# An antibody Fv against a bacterial HMA domain-containing protein

The target is a bacterial HMA domain-containing protein, or possibly one domain of it.

Target sequence: MGAEDYQILTASAMQNILVFKTNIQSEGDLHIVKQIMCAIGIEDWNVDRKDIDCVLRVVSNEFSETQMIAHVTAAGFVCEELE

Starting Fv: VH: QVQLPESGPRLVKPSETLSLTCSVSGESVNNELLVWTWIRQHPGKGLEWIGNIYADGFTYYSPSLKTRLTISIDTSKNQFYLRLNSATAADTAVYYCARRVVEKEGRRYYLTGMSVWGQGTTVTVSS VL: DIVMTQSPLSLPVTPGEPASISCRSSQSLLSSNANRISDWYLQKPGQSPQLLIYLVSNRASGVPDRFSGSGSGTYFTLKISRVEAEDVGVYYCMQMFELIITFGQGTKVEIK

The predicted pose of the binder on its target:
């Protein structure tokens, strides 16, 4: 197993996708979430506002689910873990 | 129970840095669902929010103070700090630390109010 | 910048009678499903502030049920159904919008 194989395996195992039910809906809501994500350095995120659950999806290797919940709720949103 | 005594110099000279410590007891600052807060109250005036900090070290600051302000946290000492550069007489106030909680109800989380406050410490900025 | 305007600023009361304090935010439109962070705090003479109401209408632990909060949008109200002597002090509304916390200027409640 070479160093390149190690790198590929490590990189693949490090990608985390965090998913939450929220009440993020309006354009104003997205503006607030964008401010949060920019402040904490997250570039890869989206909200499915057509979904009844307004699912927030975040790609991060630096934040736990609990940390993300704390930041989202501190902005005034309800945040729920998906099972 | 949870206590949040504030401490630091009571007199600060103009242009110097105002530095305060909030020493937390009865609860760990290393809790991701807690938000730690600095608030001040000028003589005879109302409350003014200064900023928030989380266990992970991220901060949100009042826009009027942002350029002079640093809030930091030390989980090993169970403390968080206020540093306000280039103090002026306008920074004379009683300074409070406070705590908010992200509460869970079922699987839903939401932010509550500042339910615990320190006793406050008076800082005077004067020659 | 959001300005929080309380009314009245001074409220002399007679014990046993109701009291009402209002708070208006200068931001007139919020197109948001976010929970409105809107709190009420009491600062009794010589004391630190204490939480009364959070999220518009929830009483904090240990707060008597004579205190109630209501409101929506930009207009919020704190009501005391029957004022008691220990209710004197300065009442502050608080709102968070776009991560910025702003307090009202305060309402001083005192006995006539």
């Amino acid at each position: 197993m070479g160093a390149e194989d190690y790198q590929i395996l490590t990189a693949s195992a490090m990608q985390n996708i965090l998913v939450f039910k929220t009440n993020i809906q309006s354009e104003g809501d997205l503006h607030i979430v964008k401010q949060i994500m920019c402040a904490i350095g997250i570039e890869d995120w989206n909200v499915d506002r057509k979904d009844i659950d307004c699912v927030l999806r975040v790609v991060s290797n630096e934040f736990s689910e609990t940390q993300m919940i704390a930041h989202v709720t501190a902005a005034g949103f309800v945040c729920e873990e998906l099972e | 129970q949870v206590q949040l005594p504030e401490s630091g110099p009571r007199l600060v000279k103009p242009s110097e840095t105002l530095s305060l410590t909030c020493s937390v007891s009865g609860e760990s600052v290393n809790n991701e669902l807690l938000v730690w807060t600095w608030i001040r109250q000028h003589p005879g005036k109302g409350l003014e929010w200064i900023g928030n900090i989380y266990a992970d070290g991220f901060t949100y600051y009042s826009p009027s103070l942002k350029t002079r302000l640093t809030i930091s946290i030390d989980t090993s000492k169970n403390q968080f700090y206020l540093r306000l550069n280039s103090a002026t007489a306008a920074d004379t106030a009683v300074y409070y630390c406070a705590r908010r909680v992200v509460e869970k109800e079922g699987r839903r989380y939401y932010l509550t109010g500042m339910s615990v406050w320190g006793q406050g410490t008076t800082v005077t900025v004067s020659s | 910048d959001i300005v929080m305007t309380q009314s009245p600023l001074s409220l002399p009361v007679t014990p046993g009678e109701p009291a009402s304090i209002s708070c208006r935010s200068s931001q007139s439109l919020l197109s948001s499903n976010a929970n409105r962070i809107s709190d009420w705090y009491l600062q009794k003479p010589g004391q630190s502030p204490q939480l009364l109401i959070y999220l518009v209408s929830n009483r904090a632990s240990g707060v008597p049920d004579r205190f109630s909060g209501s409101g929506s949008g930009t207009y919020f109200t704190l009501k005391i159904s029957r004022v008691e002597a220990e209710d004197v002090g300065v009442y502050y509304c608080m709102q968070m919008f776009e991560l910025i916390i702003t307090f009202g200027q305060g309402t001083k409640v005192e006995i006539k």

The site spans two helical stretches, around D29–I40 and T66–A75, and neighbouring loops, including N23, S26 and G76–E83. Antibody residues are marked heavy or light; unmarked residues are the target's. Numbering runs sequentially along each chain, without an antibody scheme. The structures are computed, so every binding effect is a prediction rather than a measurement.

Each variant is built on and compared with the incumbent, the best design so far.

## 1. Heavy Y54→F

This mutation is predicted to enhance affinity, and the variant becomes the incumbent. The CDR-H2 tyrosine lies against H71 and A74; phenylalanine keeps both and adds A70, while heavy L111 reaches T73. Only a hydroxyl is removed, so this helical face probably prefers a wholly nonpolar ring.

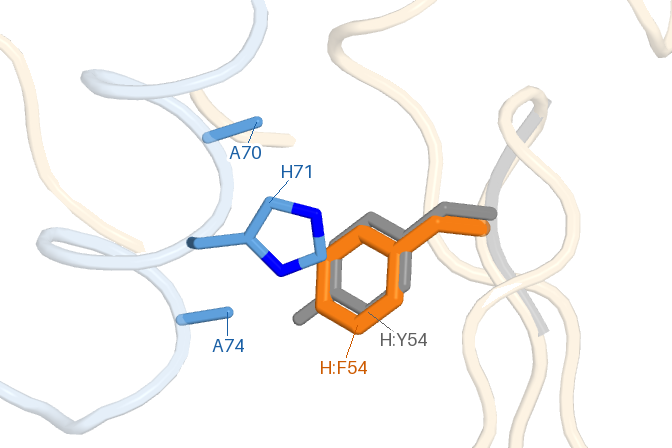
Heavy Y54→F beside A70, H71 and A74, with the old side chain gray, the new one orange and target residues blue. Only one of the repeated predictions is pictured each time, with dashes for its possible hydrogen bonds; the discussion ignores those that don't recur across predictions.

## 2. Heavy F58→M + heavy R107→K + light M96→L

Once these mutations are made, the Fv is expected to grip about as tightly as the incumbent, which stays. Heavy M58 keeps the ring's contacts with I40 and H71 but misses F63. In CDR-H3, heavy K107 loses a backbone hydrogen bond to E81 and only grazes that loop. Light L96 sits on A75 as methionine does.

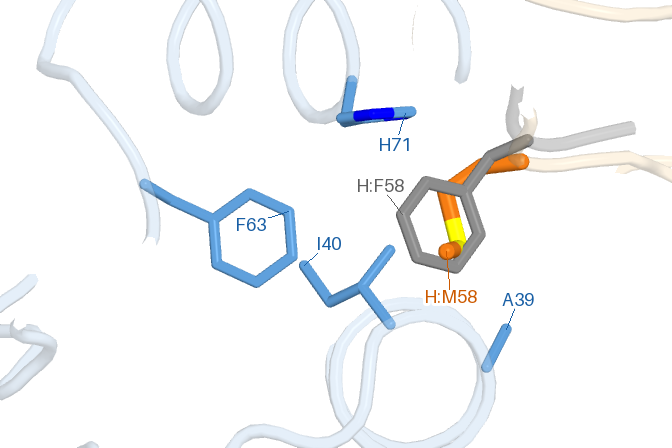
Heavy F58→M with A39, I40, F63 and H71.

## 3. Heavy D56→S + heavy V102→F + light E98→Q

Here predicted affinity is lowered, and the variant is dropped. Heavy S56 hydrogen-bonds to H71 but no longer to Q67, and light Q98 stays on I32. Heavy F102 spreads from valine's partner, T73, onto A70 and A74. Meanwhile CDR-H3 loses the salt bridge from heavy K104 to E81 and the backbone bonds from heavy R107 to E81 and heavy Y109 to C79. Those losses may outweigh the added packing.

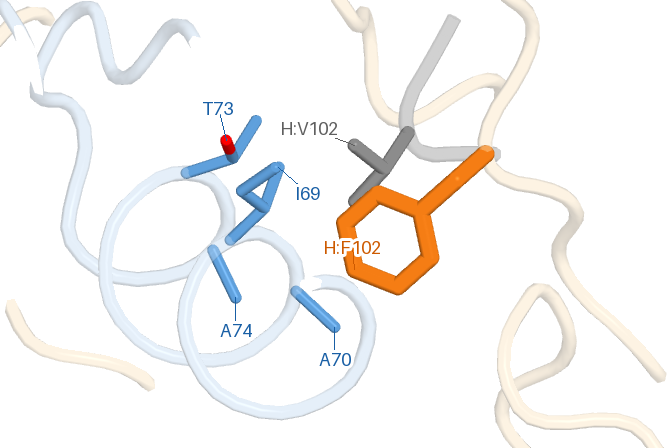
Heavy V102→F with I69, A70, T73 and A74.

## 4. Heavy V102→K + light S31→D + light N35→D

The prediction classes this mutant as affinity-reducing, so the incumbent stands. Heavy K102 adds hydrogen bonds to T73 and the A70 backbone. In CDR-L1, light D31 keeps the backbone bond to S26, and light D35 shifts from V78 to G76. Despite the new bonds, the same CDR-H3 links to C79 and E81 disappear, casting suspicion on heavy position 102.

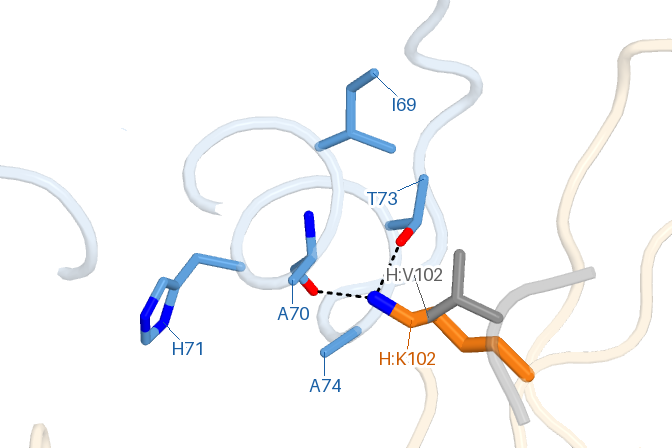
Heavy V102→K with I69, A70, H71, T73 and A74.

## 5. Heavy V102→Y

With this mutation in place, the modelled Fv binds more loosely, and valine stays. Tyrosine retains T73, rests on A70 and hydrogen-bonds to its backbone, yet the same CDR-H3 links break. This time one mutation suffices. My reading is that a large side chain here displaces the loop from C79 and E81, costing more than it gains locally.

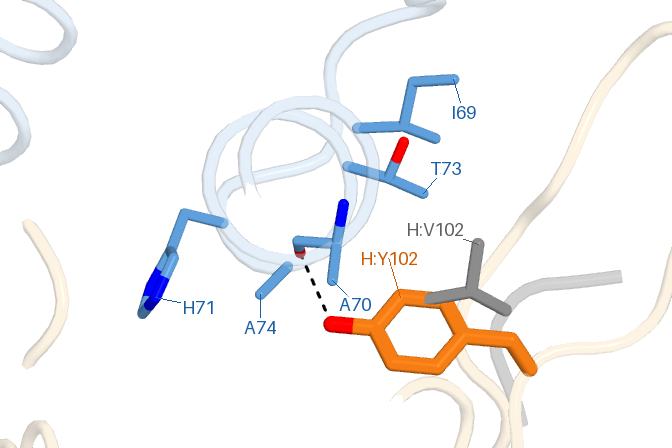
Heavy V102→Y with I69, A70, H71, T73 and A74.

## 6. Light A34→T

The Fv with this mutation matches the incumbent in predicted affinity and is not kept. Alanine has no consistent partner in the incumbent, whereas threonine touches G76 and F77. That extra contact brings no evident benefit by itself.

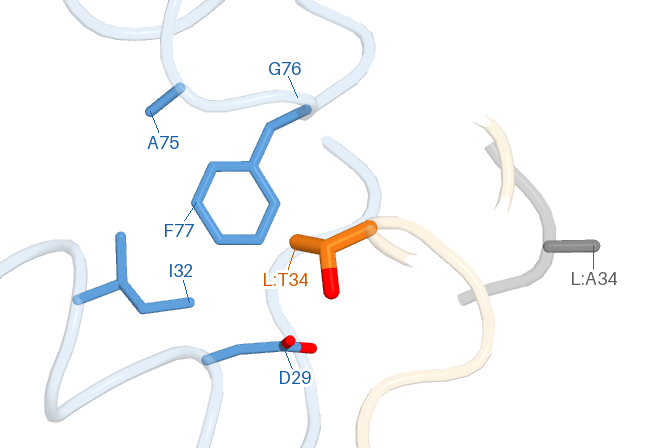
Light A34→T near I32, G76 and F77, with the old binder superposed on the new pose.

## 7. Heavy Y60→F + heavy L111→V + light F97→M

This set is computed to be affinity-neutral and is left behind. Heavy F60 settles on A39, which tyrosine only brushes, and heavy V111 covers T73 and A74 as leucine does. Neither residue at light 97 engages the target steadily. Heavy R107 loses its backbone bond to E81 without apparent net cost.

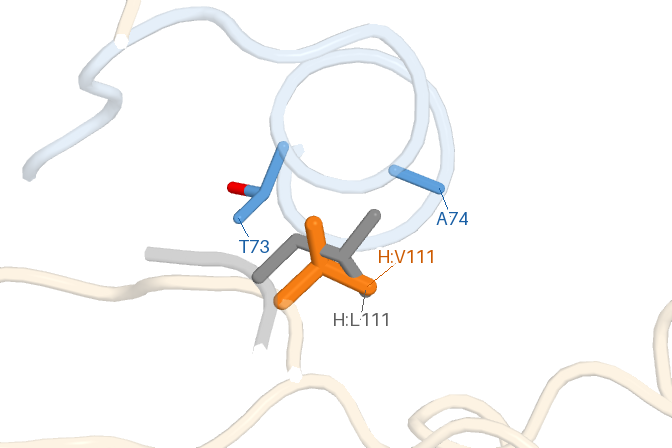
Heavy L111→V with T73 and A74.

## 8. Heavy D56→T + light N33→G + light L99→M

After these changes, the predicted grip is about the same, and the incumbent remains. Heavy T56 keeps the H71 hydrogen bond but merely leans on Q67. Light G33 gives up asparagine's bond to the N23 backbone, while light M99 adds A74 to leucine's I36 and A75. Either the lost bonds matter little or new contacts offset them.

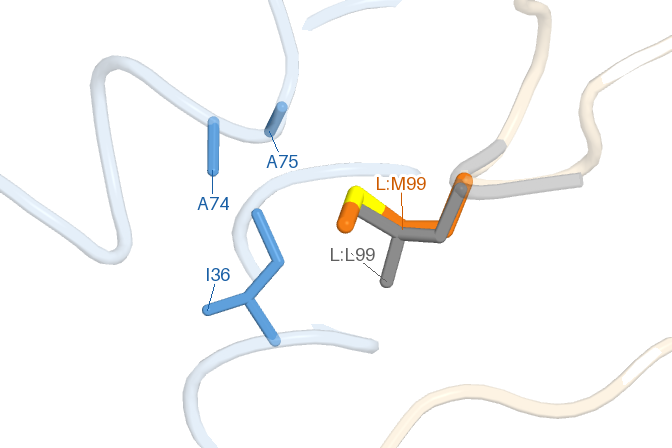
Light L99→M with I36, A74 and A75.

## 9. Heavy L111→F + light F97→Y + light E98→I

Computed affinity is neither raised nor lowered, so nothing carries forward. The larger heavy F111 finds only the same T73 and A74, and light Y97 still lacks a steady partner. Light I98 leaves I32 for H31 and Q35, apparently an even exchange.

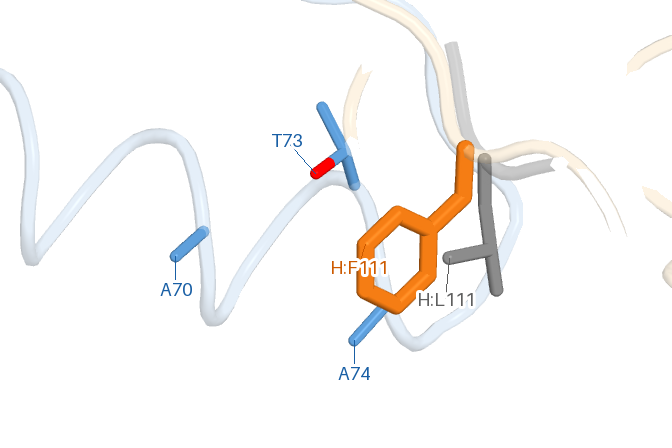
Heavy L111→F with A70, T73 and A74.

## 10. Light M96→I

This mutant is classed as neutral for predicted affinity and is set aside. The β-branched isoleucine only skims A74 and A75, where methionine rests on A75. Heavy Y60 gains packing and a hydrogen bond with H71, which may compensate.

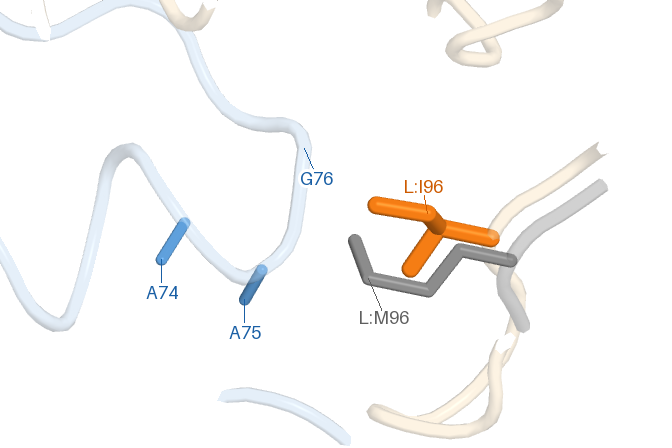
Light M96→I with A74, A75 and G76.

## 11. Light N33→V + light M96→L + light E98→D

With these mutations, the Fv is predicted to bind more tightly, and all three enter the incumbent. Light V33 lets go of N23, and light L96 keeps A75. In CDR-L3, the shorter light D98 trades packing on I32 for a hydrogen bond to Q35. Light L99 also reaches Q35, and heavy Y60 bonds to H71. A better fit of CDR-L3 against the helix is plausible, but no mutation is isolated.

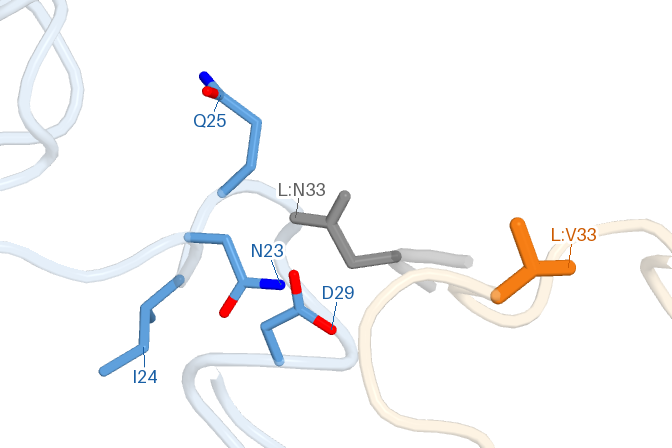
Light N33→V with N23, I24, Q25 and D29.

## 12. Heavy E32→D + heavy R107→H + light L99→F

This Fv underperforms the incumbent in modelled binding and is discarded. In CDR-H1, heavy D32 keeps T66 and Q67 and adds a hydrogen bond to T66. Heavy H107 preserves backbone pairing with E81 but lacks arginine's salt bridge to E83 and bond to the L82 backbone. Light F99 loses leucine's whole patch of I32, Q35, I36 and A75, perhaps because the rigid ring cannot fit between the helices. Either loss could explain the result.

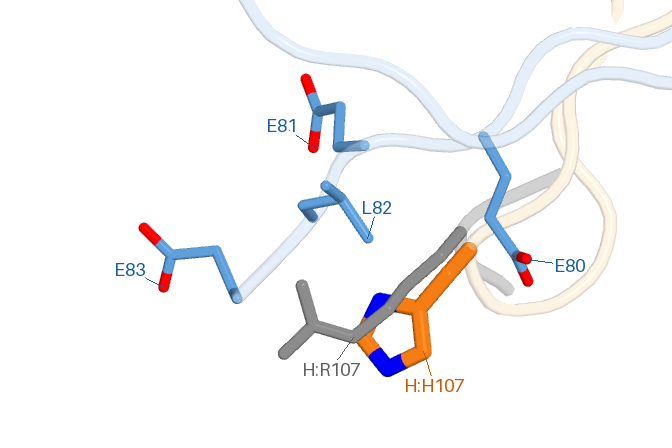
Heavy R107→H with E80, E81, L82 and E83.

## 13. Heavy R108→V + light S31→D + light A34→T

This combination is predicted to enhance affinity and becomes the incumbent. Heavy V108 lies on E80, where arginine lies on V78. Light D31 makes a backbone bond to S26 that serine now lacks, and light T34 exchanges a backbone bond to N23 for packing on I32, G76 and F77. Light L30 and light V33 gain H31 and N23, respectively, suggesting a better-seated CDR-L1. The threonine alone is neutral in variant 6, so the gain seems to need its companions or the newer background.

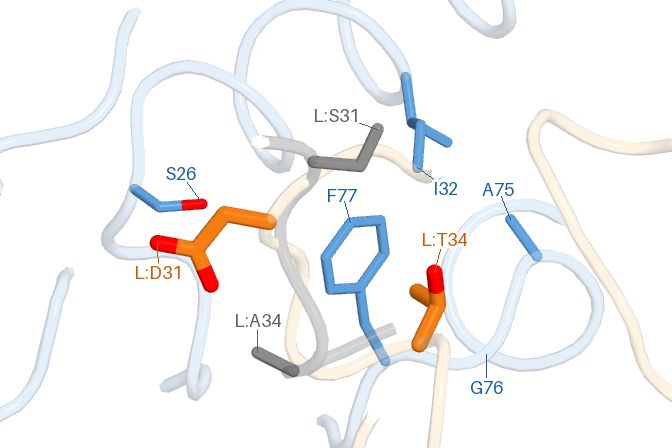
Light A34→T + light S31→D near S26, I32, G76 and F77, with the old binder superposed on the new pose.

## 14. Heavy Y109→W + heavy L111→F + light L96→M

Once these are introduced, the expected grip is looser, and the incumbent holds. Heavy W109 keeps I69 and the bonds to C79 and E81, with packing shifting from E81 to C79. Heavy F111 and light M96 retain their predecessors' partners. Heavy V102 slips from T73 to A70, and heavy E32 leaves T66. Crowding in CDR-H3 is possible, but the contacts give no clear explanation.

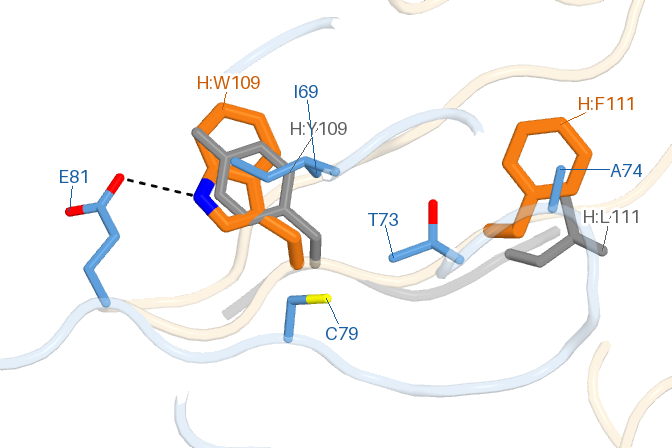
Heavy Y109→W + heavy L111→F with I69, T73, A74, C79 and E81.

## 15. Heavy F54→V + heavy R107→L + light L99→A

Relative to the incumbent, computed affinity is lowered, and none is kept. Heavy V54 scarcely reaches H71 and A74. Heavy L107 retains backbone pairing with E81 but loses arginine's additional bond there and its contact with E83. Light A99 draws close to A75 and I32 while abandoning Q35 and I36. All three side chains shrink, probably leaving the interface underfilled.

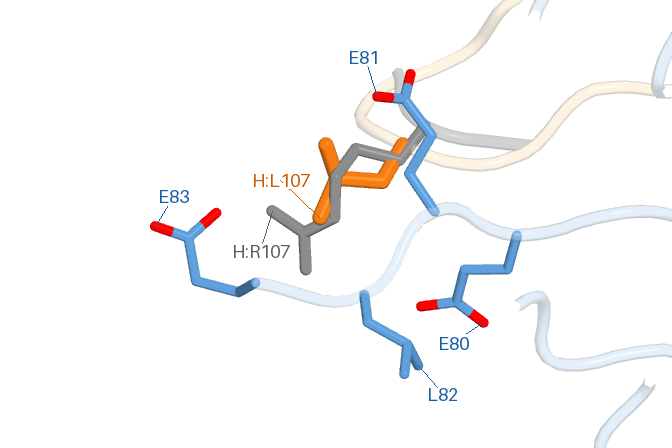
Heavy R107→L with E80, E81, L82 and E83.

## 16. Heavy F58→Y + heavy L111→A + light I37→G

The modelled classification is affinity-neutral, leaving the incumbent in place. Heavy Y58 keeps I40 and F63 but loses H71, heavy A111 keeps T73 but loses A74, and light G37 loses G76. Heavy Y60 takes up H71 and heavy F54 regains A70, so neighbours may cover the losses.

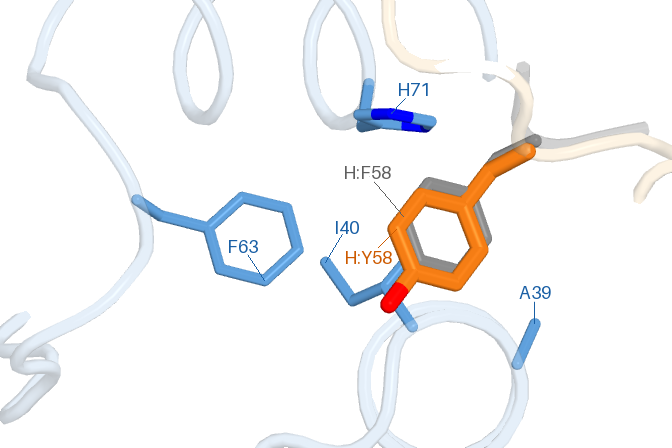
Heavy F58→Y with A39, I40, F63 and H71.

## 17. Heavy L111→H

With histidine here, the Fv is predicted to bind more loosely, so leucine stays. Both touch T73 and A74, but light D31 and light S32 lose their bonds to S26 and D29. Since valine, phenylalanine and alanine each appear here in neutral combinations, polarity seems a likelier problem than size.

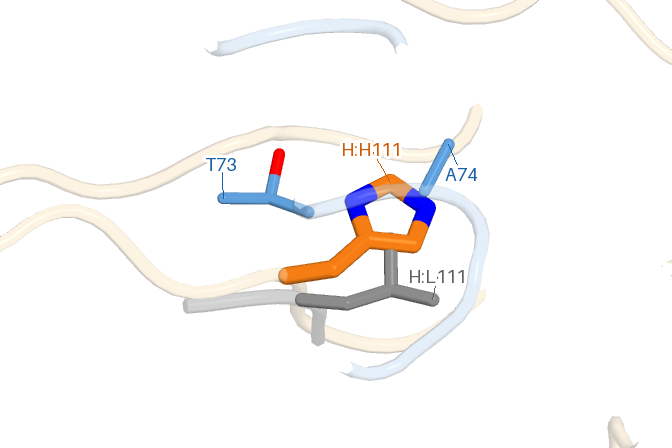
Heavy L111→H with T73 and A74.

## The resulting design

The best design is variant 13, predicted to bind far better than the start, with a confidently modelled interface. It carries heavy Y54→F + heavy R108→V + light S31→D + light N33→V + light A34→T + light M96→L + light E98→D.

Final Fv: VH: QVQLPESGPRLVKPSETLSLTCSVSGESVNNELLVWTWIRQHPGKGLEWIGNIFADGFTYYSPSLKTRLTISIDTSKNQFYLRLNSATAADTAVYYCARRVVEKEGRVYYLTGMSVWGQGTTVTVSS VL: DIVMTQSPLSLPVTPGEPASISCRSSQSLLDSVTNRISDWYLQKPGQSPQLLIYLVSNRASGVPDRFSGSGSGTYFTLKISRVEAEDVGVYYCMQLFDLIITFGQGTKVEIK

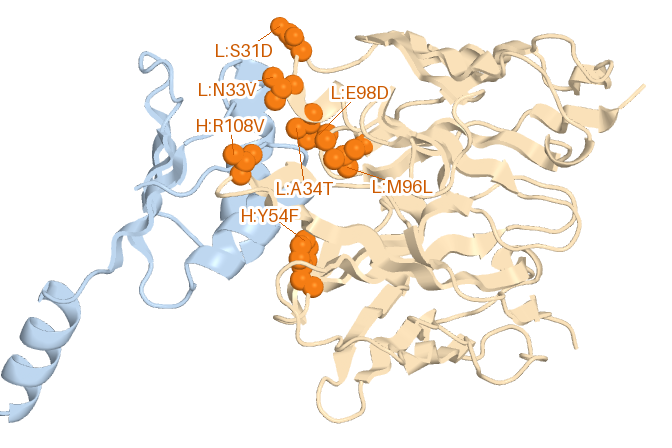
The final complex, with the target pale blue, the binder pale orange and side chains that differ from the start as orange spheres.

## What this target wants

On the A70–A75 helical face, the predictions favor nonpolar side chains: phenylalanine at heavy 54, compact valine at heavy 102, and a residue such as leucine at heavy 111. Alongside, heavy 56 supplies a hydrogen bond to H71 and heavy 58 a sizeable hydrophobic group against I40.

They also favor CDR-H3 lying along C79–E83, with backbone pairing from heavy R107 and heavy Y109, and basic heavy K104 and heavy R107 facing the glutamates. On the other side, they favor leucine or methionine at light 99 against I36 and A75, a short polar light D98 near H31 and Q35, and CDR-L1 seated on S26, D29, G76 and F77, although these preferences come from combined mutations.

The predictions argue against bulk at heavy 102 and histidine at heavy 111 and, less certainly, against shrinking heavy 54 or placing a ring or alanine at light 99. A new local contact is worth little if the neighbouring loop lets go.